The target is a ubiquitin-like domain-containing protein, or possibly one domain of it: MTQYRFRLTGVPPDQAIKQIEVDPSQTIAEIKKNVQQEYKLNPVLAIQFIFKGKVLPDDLKFQKVGIHPKKDVITVMATQAGGK

The starting binder is a nanobody of 117 residues: QLQLVESGGGLVQAGGSLRLSCTASGSAGLMGWFRQGPGKEREFVAVIDLYYDDTYYVDSVKGRFTISRDNAKNTLYLQMNSLKSEDTAVYYCAAIPRGSPDLEFYWGKGTRVTVSS

Predicted structure:
């Protein structure tokens, strides 16, 4: 387990960045559940992880992304799925 | 309550360009464009985080679409170049107000873009 930096979009900087413990053997989908809890996001929101301009697919293992825990930040974007 | 008004949609030939505009009634923390194509779910196209001035694009539009803003007019733009038939959709402006406690997007009514092949 290693701490990684996440940045939630659309909030002030003092609420945006969190260091969250991640098991890098887990998939993006599994880690989204933990990150959603850490930010206390409404569970109806769909979240996407964005890294180096790419949306990370849910079935990708986190360790395959090539994220440096001290240098890199994963962008978190939350939206209402199927919003009107 | 944040209100968003889009304009600039229309019919365009493949390879052509359009510029969409969105005027907001208040300050946003996140603002951007989403689209819904025929028989598809709504997807994000381009967003700007107004606290960091960072931009994000869906992979299918990178290099072709550019998001920008005019703060004096409280207006967001989407420059769409090299349009393809798969870009045909209703395009929605969307924003999260500054200080939003629930991160809920507010949506415009949408503007239709049709790309003919």
């Amino acid at each position: 387990m290693t701490q990684y930096r996440f940045r939630l979009t659309g909030v002030p900087p003092d609420q945006a960045i969190k260091q969250i413990e991640v098991d890098p053997s887990q998939t993006i989908a599994e880690i989204k559940k933990n990150v959603q809890q850490e930010y206390k996001l409404n569970p109806v929101l769909a979240i996407q992880f964005i890294f180096k301009g790419k949306v990370l697919p849910d079935d990708l293992k986190f360790q395959k992304v090539g994220i440096h825990p001290k240098k890199d930040v994963i962008t978190v974007m939350a939206t209402q799925a199927g919003g009107k | 309550q944040l209100q968003l008004v889009e304009s600039g949609g229309g019919l365009v030939q493949a390879g052509g360009s359009l510029r969409l505009s969105c005027t907001a009634s208040g300050s946003a923390g996140l603002m951007g464009w989403f689209r819904q194509g025929p028989g598809k779910e709504r997807e994000f196209v381009a967003v700007i985080d107004l606290y960091y001035d960072d931009t994000y694009y869906v992979d299918s539009v990178k290099g072709r679409f550019t998001i920008s803003r005019d703060n004096a007019k409280n207006t967001l733009y989407l420059q769409m170049n090299s349009l393809k038939s798969e870009d045909t959709a209703v395009y929605y402006c969307a924003a999260i107000p500054r200080g939003s406690p629930d991160l809920e997007f507010y949506w415009g009514k949408g503007t239709r873009v049709t790309v003919s092949s």

The site spans target strands carrying Arg7, Ile50, Thr75, Met77 and Thr79, together with the loop from Thr9 to Pro12, the helical residues Pro13 and Ala16, and the tail around Gln80. Residues are numbered sequentially along each chain, not by an antibody scheme. All structures and binding effects here are computed rather than measured, and they may be mistaken. Each design makes one or more swaps in the current lead, which at first is the starting nanobody.

## Positions 49, 56 and 104

Would swapping Asp49 to Ser, Tyr56 to Phe and Glu104 to Ser make this nanobody worse at binding the target or better? Far worse, the prediction says.

In the current lead, Asp49 rests against target Thr9 and hydrogen bonds to the backbone of target Gly10. Binder Tyr56 hydrogen bonds to the target's Arg7 and covers its Ile50 and Thr75, while binder Glu104 leans on target Gln80. The swaps remove two carboxylates and the tyrosine hydroxyl, and the model can no longer place the nanobody reliably. The loss cannot be pinned on any one swap, and all three are dropped.

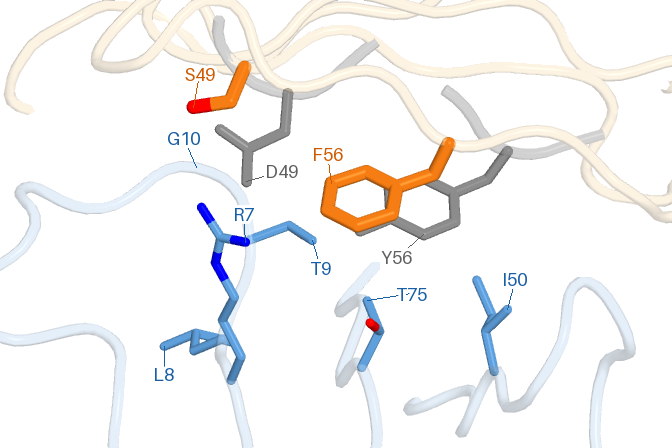
Binder Tyr56 to Phe and Asp49 to Ser, with old side chains in gray, new ones in orange, and target residues including Arg7, Thr9, Gly10 and Thr75 in blue. These views use one predicted model apiece and draw its polar contacts as dashes; some don't hold up in repeat predictions, and the text doesn't count them.

## Position 54

If Asp54 to Glu went into the binder, would the complex be more or less stable? About equally stable, as modelled.

Both side chains form a salt bridge with target Arg7. Glutamate is one carbon longer but carries the same charge, and the flexible arginine can probably accommodate the difference. The current lead keeps Asp54.

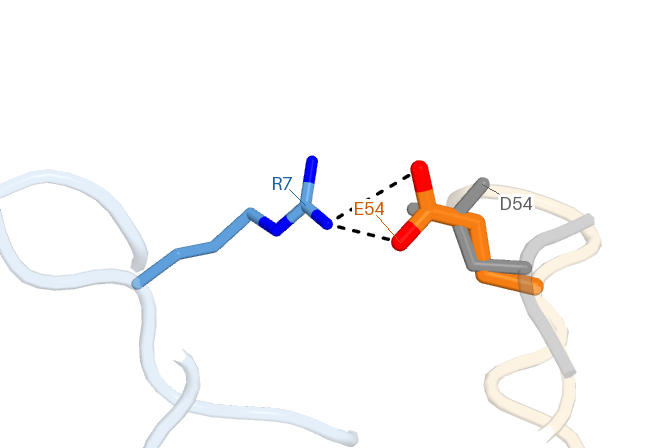
Binder Asp54 to Glu beside target Arg7.

## Positions 29, 49 and 105

Is the binder improved by Gly29 to Asp, Asp49 to Ala and Phe105 to Tyr? It appears not; predicted binding worsens sharply.

Before the swaps, Gly29 only grazes target Gly10, Asp49 hydrogen bonds to that residue's backbone, and Phe105 lies on target Thr79. Afterwards, no trustworthy arrangement of the complex emerges. Alanine cannot supply aspartate's hydrogen bond, and this is the second poor result involving position 49, though either companion swap could also contribute. None is kept.

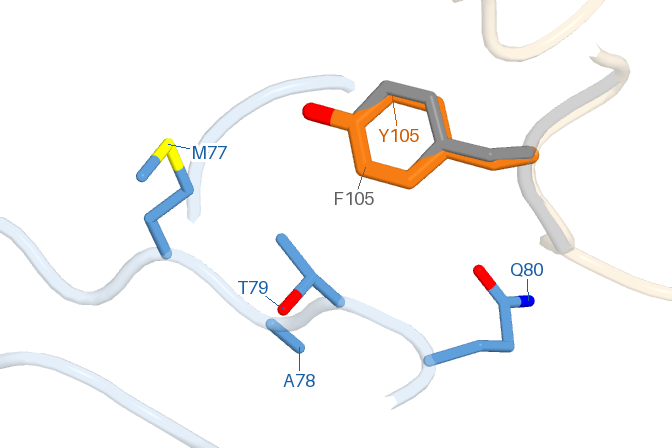
Binder Phe105 to Tyr, laid onto the earlier design's pose, near target Met77, Ala78, Thr79 and Gln80.

## Position 52

Hypothetically, would Tyr52 to Phe make the nanobody bind worse or better? Better, according to the model.

The tyrosine sits against target Arg7, Pro13 and Ala16. Phenylalanine keeps those neighbours and also meets target Ile17. This patch is largely nonpolar, so shedding the hydroxyl plausibly lets the ring settle in more closely. The design with Phe52 becomes the current lead.

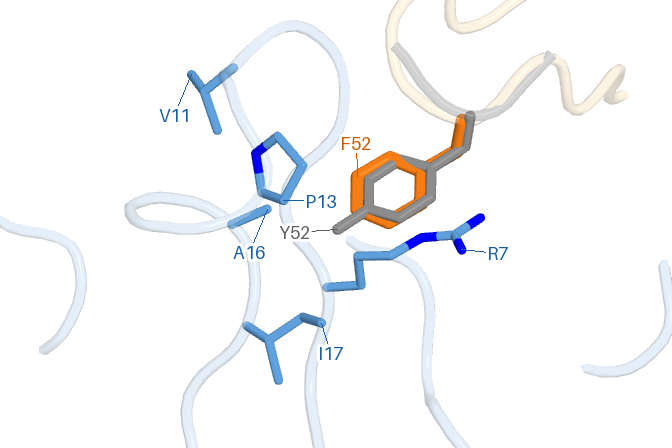
Binder Tyr52 to Phe among target Arg7, Val11, Pro13, Ala16 and Ile17.

## Position 49

With Asp49 to Ile in the binder, would the complex be more or less stable? It is predicted to be much less stable.

Aspartate touches target Thr9 and bonds to the backbone of target Gly10, whereas the isoleucine variant finds no convincing fit. Position 49 changes alone this time, so it can be held responsible. Serine, alanine and isoleucine all lack the carboxylate, which suggests that its hold on the target loop matters. Asp49 stays.

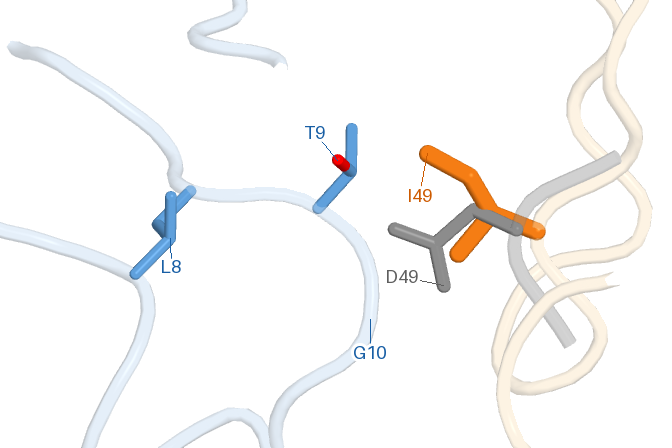
Binder Asp49 to Ile, superimposed on the earlier design's pose, beside target Leu8, Thr9 and Gly10.

## Position 96

Does Ile96 to Val improve the binder? It appears not; computed binding hardly changes.

Isoleucine only brushes target Ala78, and the shorter valine has no lasting contact with the target. There seems to be little to lose by trimming such a marginal contact. The current lead is unchanged.

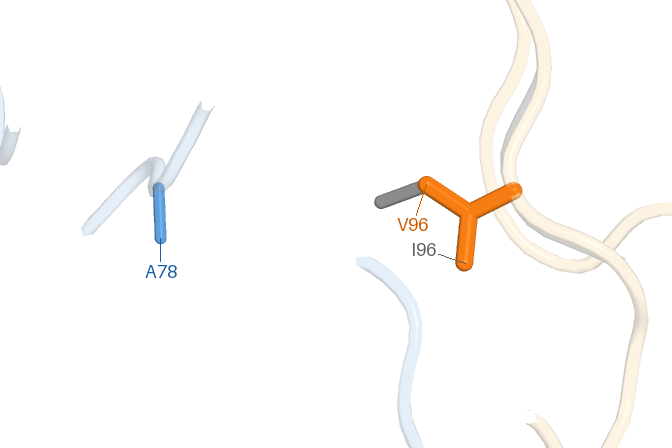
Binder Ile96 to Val near target Ala78.

## Position 105

Would Phe105 to Tyr, on its own, make the nanobody a worse binder or a better one? Neither, by the prediction.

Either ring lies on target Thr79, and the new hydroxyl adds a hydrogen bond to the backbone of target Ala78. Elsewhere, binder Leu30 gains target Gly10 and binder Phe44 gains target Gln48, while binder Glu104 loses target Gln80. The added bond may only repay the cost of taking the hydroxyl out of water. Phe105 stays, and this swap now looks an unlikely cause of the earlier triple swap's decline.

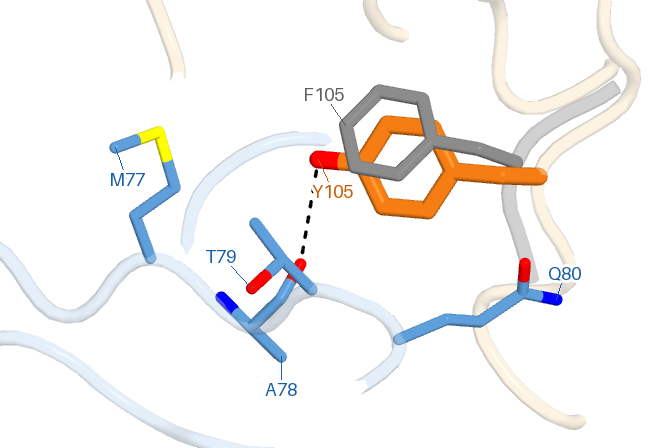
Binder Phe105 to Tyr beside target Met77, Ala78, Thr79 and Gln80.

## Position 51

If the binder carried Tyr51 to Ala, would the complex gain or lose stability? It is expected to lose a great deal.

The tyrosine ring spreads across Gly10, Val11 and Pro12 of the target loop. With only a methyl group in its place, the model cannot settle on a bound position. The broad cover that the ring gives this loop is probably one of the interface's anchors, and the swap is discarded.

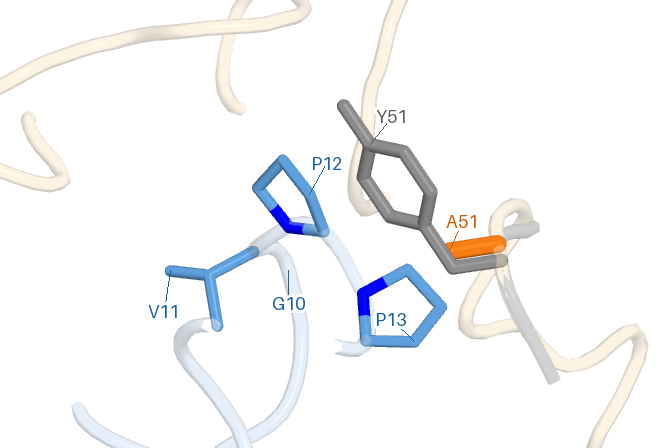
Binder Tyr51 to Ala at target Gly10, Val11, Pro12 and Pro13.

## Position 51 again

Is the binder improved by Tyr51 to Ile? Apparently not; modelled binding worsens, though less than with alanine.

Isoleucine still reaches target Gly10 and Val11 but misses Pro12, and binder Leu103 also loses touch with target Val11. Taken together, the two swaps suggest that a bulky nonpolar group does part of the job, while the flat ring covers the loop more fully. Tyr51 remains.

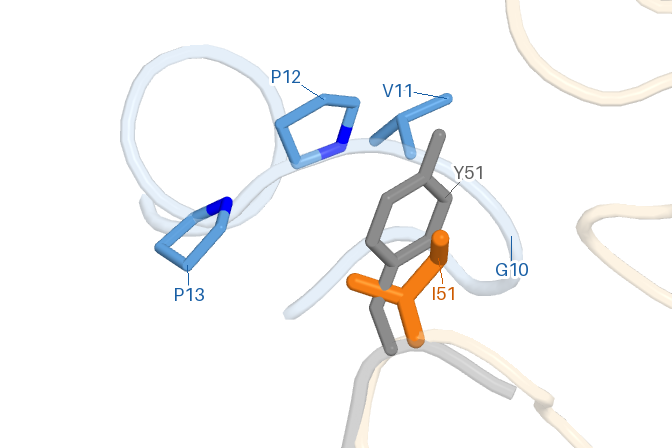
Binder Tyr51 to Ile along the target stretch from Gly10 to Pro13.

## Position 96 again

Would Ile96 to Leu leave the nanobody worse or better at binding? The prediction is better.

Where isoleucine skims target Ala78, leucine rests against target Gly10. Binder Phe105 also gains contact with target Gln80, although binder Glu104 loses it and binder Leu103 leaves target Leu8 and Val11. Leucine branches farther from the backbone than isoleucine or valine, which may put its bulk within reach of the loop. Leu96 joins Phe52 in the current lead.

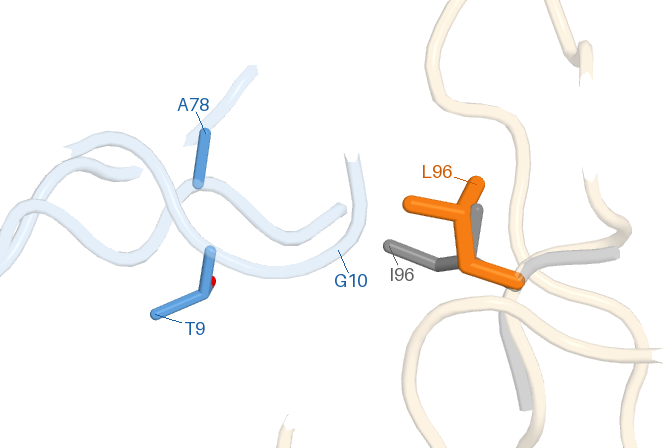
Binder Ile96 to Leu near target Thr9, Gly10 and Ala78.

## Position 29

If Gly29 to Gln went into the binder, would the complex be more or less stable? Far less stable, as computed.

Glycine scarcely meets target Gly10, while glutamine hydrogen bonds to its backbone. Binder Leu30 and Tyr51 gain contacts nearby too. However, binder Phe52 loses target Ile17, and the hydrogen bonds from binder Tyr56 to target Thr75 and from binder Lys62 to target Gly53 disappear. The long side chain may shift the whole nanobody, winning a local bond at the expense of the wider fit. Gly29 is retained.

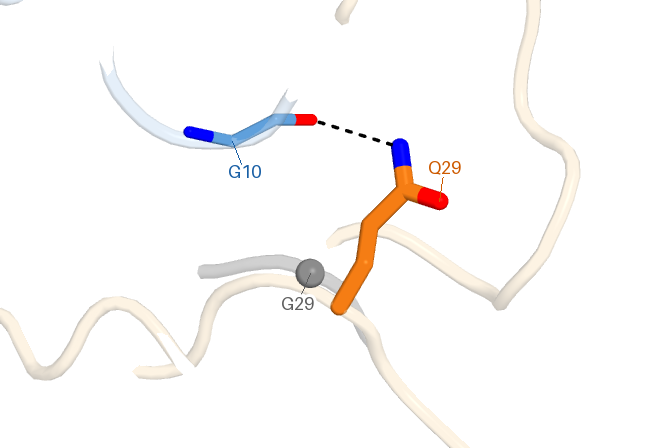
Binder Gly29 to Gln beside target Gly10.

## Position 30

Does the binder benefit from Leu30 to His? It seems not; predicted binding falls steeply.

Leucine sits against target Thr9. Histidine keeps that contact, adds a hydrogen bond to it and touches target Gly10, while binder Asp49 gains a salt bridge with target Arg7. Yet binder Phe52 again loses target Ile17, and binder Tyr56 and Phe105 lose their hydrogen bonds to target Thr75 and Gln80, respectively. A rigid, polar ring here may disturb the seating on both sides. The swap is set aside.

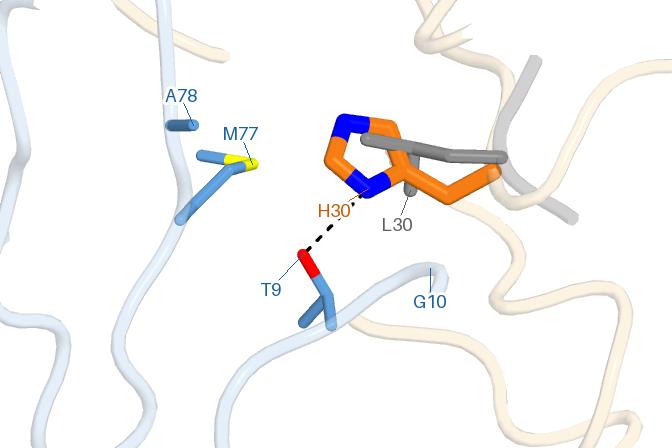
Binder Leu30 to His among target Thr9, Gly10, Met77 and Ala78.

## Position 56

Hypothetically, would Tyr56 to Gly make the nanobody bind worse or better? Much worse, in the model.

Tyrosine hydrogen bonds to target Arg7 and Thr75 and lays its ring over target Ile50 and Thr75. Glycine makes only glancing contact with target Ile50 and Gly53. Binder Tyr57 takes over from binder Lys62 in bonding to the Gly53 backbone, and binder Phe52 loses target Ile17. The rearrangement apparently cannot replace a side chain that offers both surface and polar bonds, so Tyr56 stays.

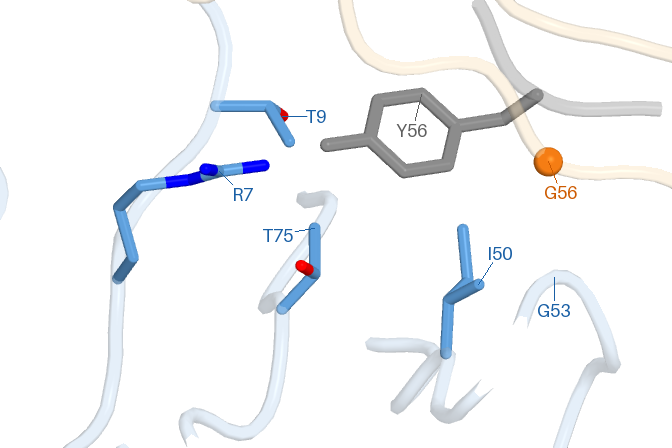
Binder Tyr56 to Gly near target Arg7, Thr9, Ile50, Gly53 and Thr75.

## Position 30 again

Would Leu30 to Val in the binder give a more or a less stable complex? The predicted complex is far less stable.

Valine touches target Gly10 instead of Thr9, and binder Phe105 no longer presses on target Gln80. Since valine is nonpolar too, greasiness alone seems insufficient. With histidine also faring badly, the position appears to need leucine's particular length and shape, and the current lead keeps it.

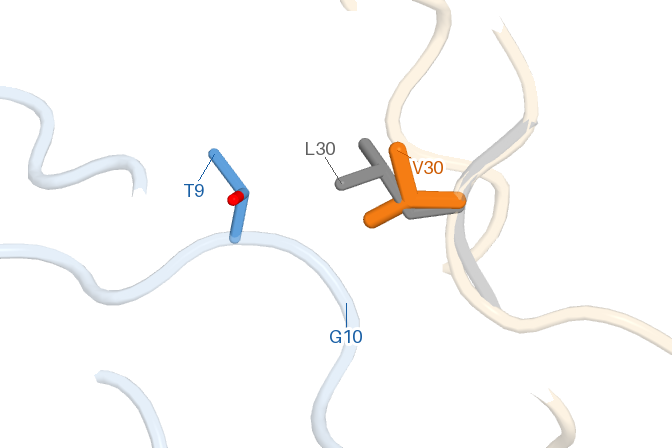
Binder Leu30 to Val beside target Thr9 and Gly10.

## Positions 51, 104 and 105

Is the binder improved by Tyr51 to Ser, Glu104 to Val and Phe105 to Gln? It appears not; expected binding is far weaker.

Ser51 hydrogen bonds to the backbone of target Val11 but gives up the ring's cover of the loop. Val104, like the glutamate, only grazes target Gln80. Gln105 keeps the phenylalanine's contacts and adds hydrogen bonds to the backbone of target Ala78 and Gln80. Earlier single swaps make the loss of Tyr51 a likely cause, though this design cannot separate the three. None is carried forward.

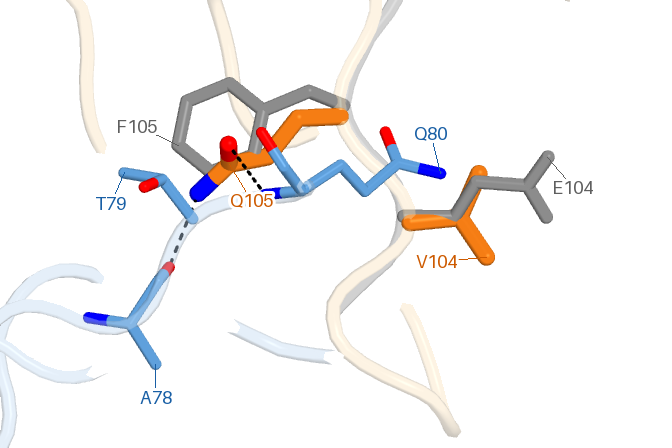
Binder Phe105 to Gln and Glu104 to Val near target Ala78, Thr79 and Gln80.

## Positions 29, 50 and 104

Would Gly29 to Ala, Leu50 to Val and Glu104 to Leu make the nanobody worse or better at binding? Neither, as far as the model can tell.

Ala29 rests on target Gly10 more fully than glycine does, and binder position 50 has no steady partner before or after. Leu104 lies against target Leu45 and Gln80, where glutamate hardly makes contact. Binder Tyr56 gains target Thr9 and Met77 but loses its hydrogen bond to target Thr75, and binder Phe105 eases off target Gln80. Gains and losses may cancel, and the current lead stands.

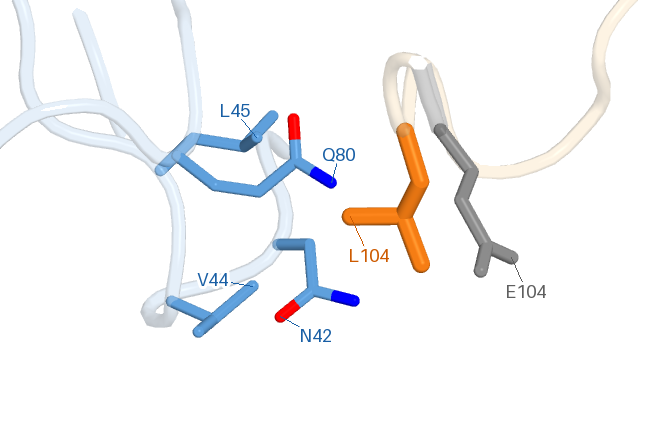
Binder Glu104 to Leu among target Asn42, Val44, Leu45 and Gln80.

## Positions 28, 31 and 104

If Ala28 to Thr, Met31 to Ile and Glu104 to Leu went into the binder, would the complex be more or less stable? More stable, the prediction says.

Leu104 again replaces a faint touch on target Gln80 with firm contact on target Leu45 and Gln80. Meanwhile, binder Lys62 and Phe105 sit less snugly on target Gly53 and Gln80, respectively. Pairing two leucines makes chemical sense, but the same pairing brings no net gain in the previous design. Binder positions 28 and 31 have no regular target contact before or after, though they might shape the binder's loop around Leu30. The contacts do not reveal which swap helps, and all three are kept.

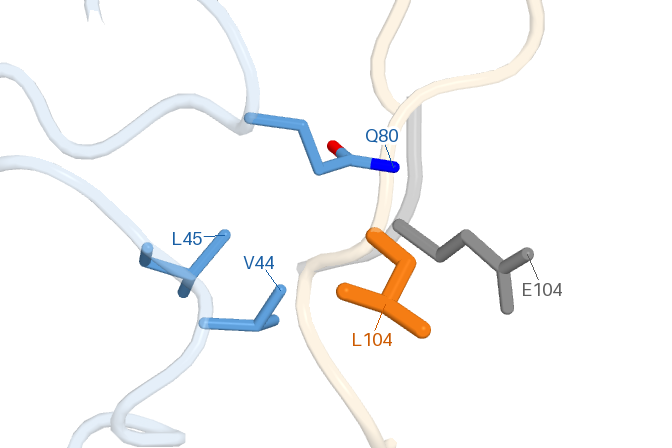
Binder Glu104 to Leu beside target Val44, Leu45 and Gln80.

## What the target asks of a binder

This last design is the best overall, and is predicted to bind far better than the start: QLQLVESGGGLVQAGGSLRLSCTASGSTGLIGWFRQGPGKEREFVAVIDLYFDDTYYVDSVKGRFTISRDNAKNTLYLQMNSLKSEDTAVYYCAALPRGSPDLLFYWGKGTRVTVSS

It carries Ala28 to Thr, Met31 to Ile, Tyr52 to Phe, Ile96 to Leu and Glu104 to Leu.

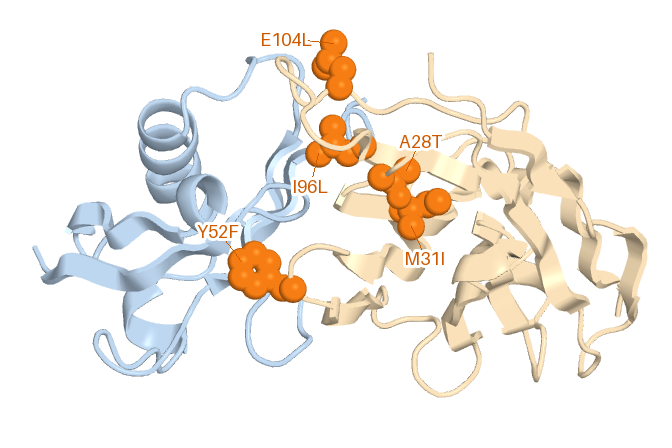
The whole final complex, with the target in pale blue, the binder in pale orange and the side chains that differ from the start as orange spheres.

The predictions favor a close fit around the target loop from Thr9 to Pro12. On the binder, that means leucine at 30, aspartate at 49 to hydrogen bond to the loop's backbone, a broad ring at 51, and leucine over isoleucine or valine at 96. Beside the loop, they favor phenylalanine over tyrosine at binder position 52, facing target Pro13, Ala16 and Ile17.

Across the target's strands, the models favor keeping binder Tyr56, which combines a ring with hydrogen bonds to target Arg7 and Thr75. Either acidic residue serves at binder position 54, and either phenylalanine or tyrosine at 105. Leucine at 104 fits against target Leu45, though its own benefit is unproven. Binder Phe34, Phe44 and Val47 add nonpolar contacts around target Met77 and Thr79 but are untested.

The predictions argue against replacing binder Asp49, stripping the rings from 51 or 56, reshaping Leu30, or putting a long side chain at 29. They also give little reason to chase hydrogen bonds for their own sake, since several designs gain one yet fare far worse, probably because they disturb the fit elsewhere.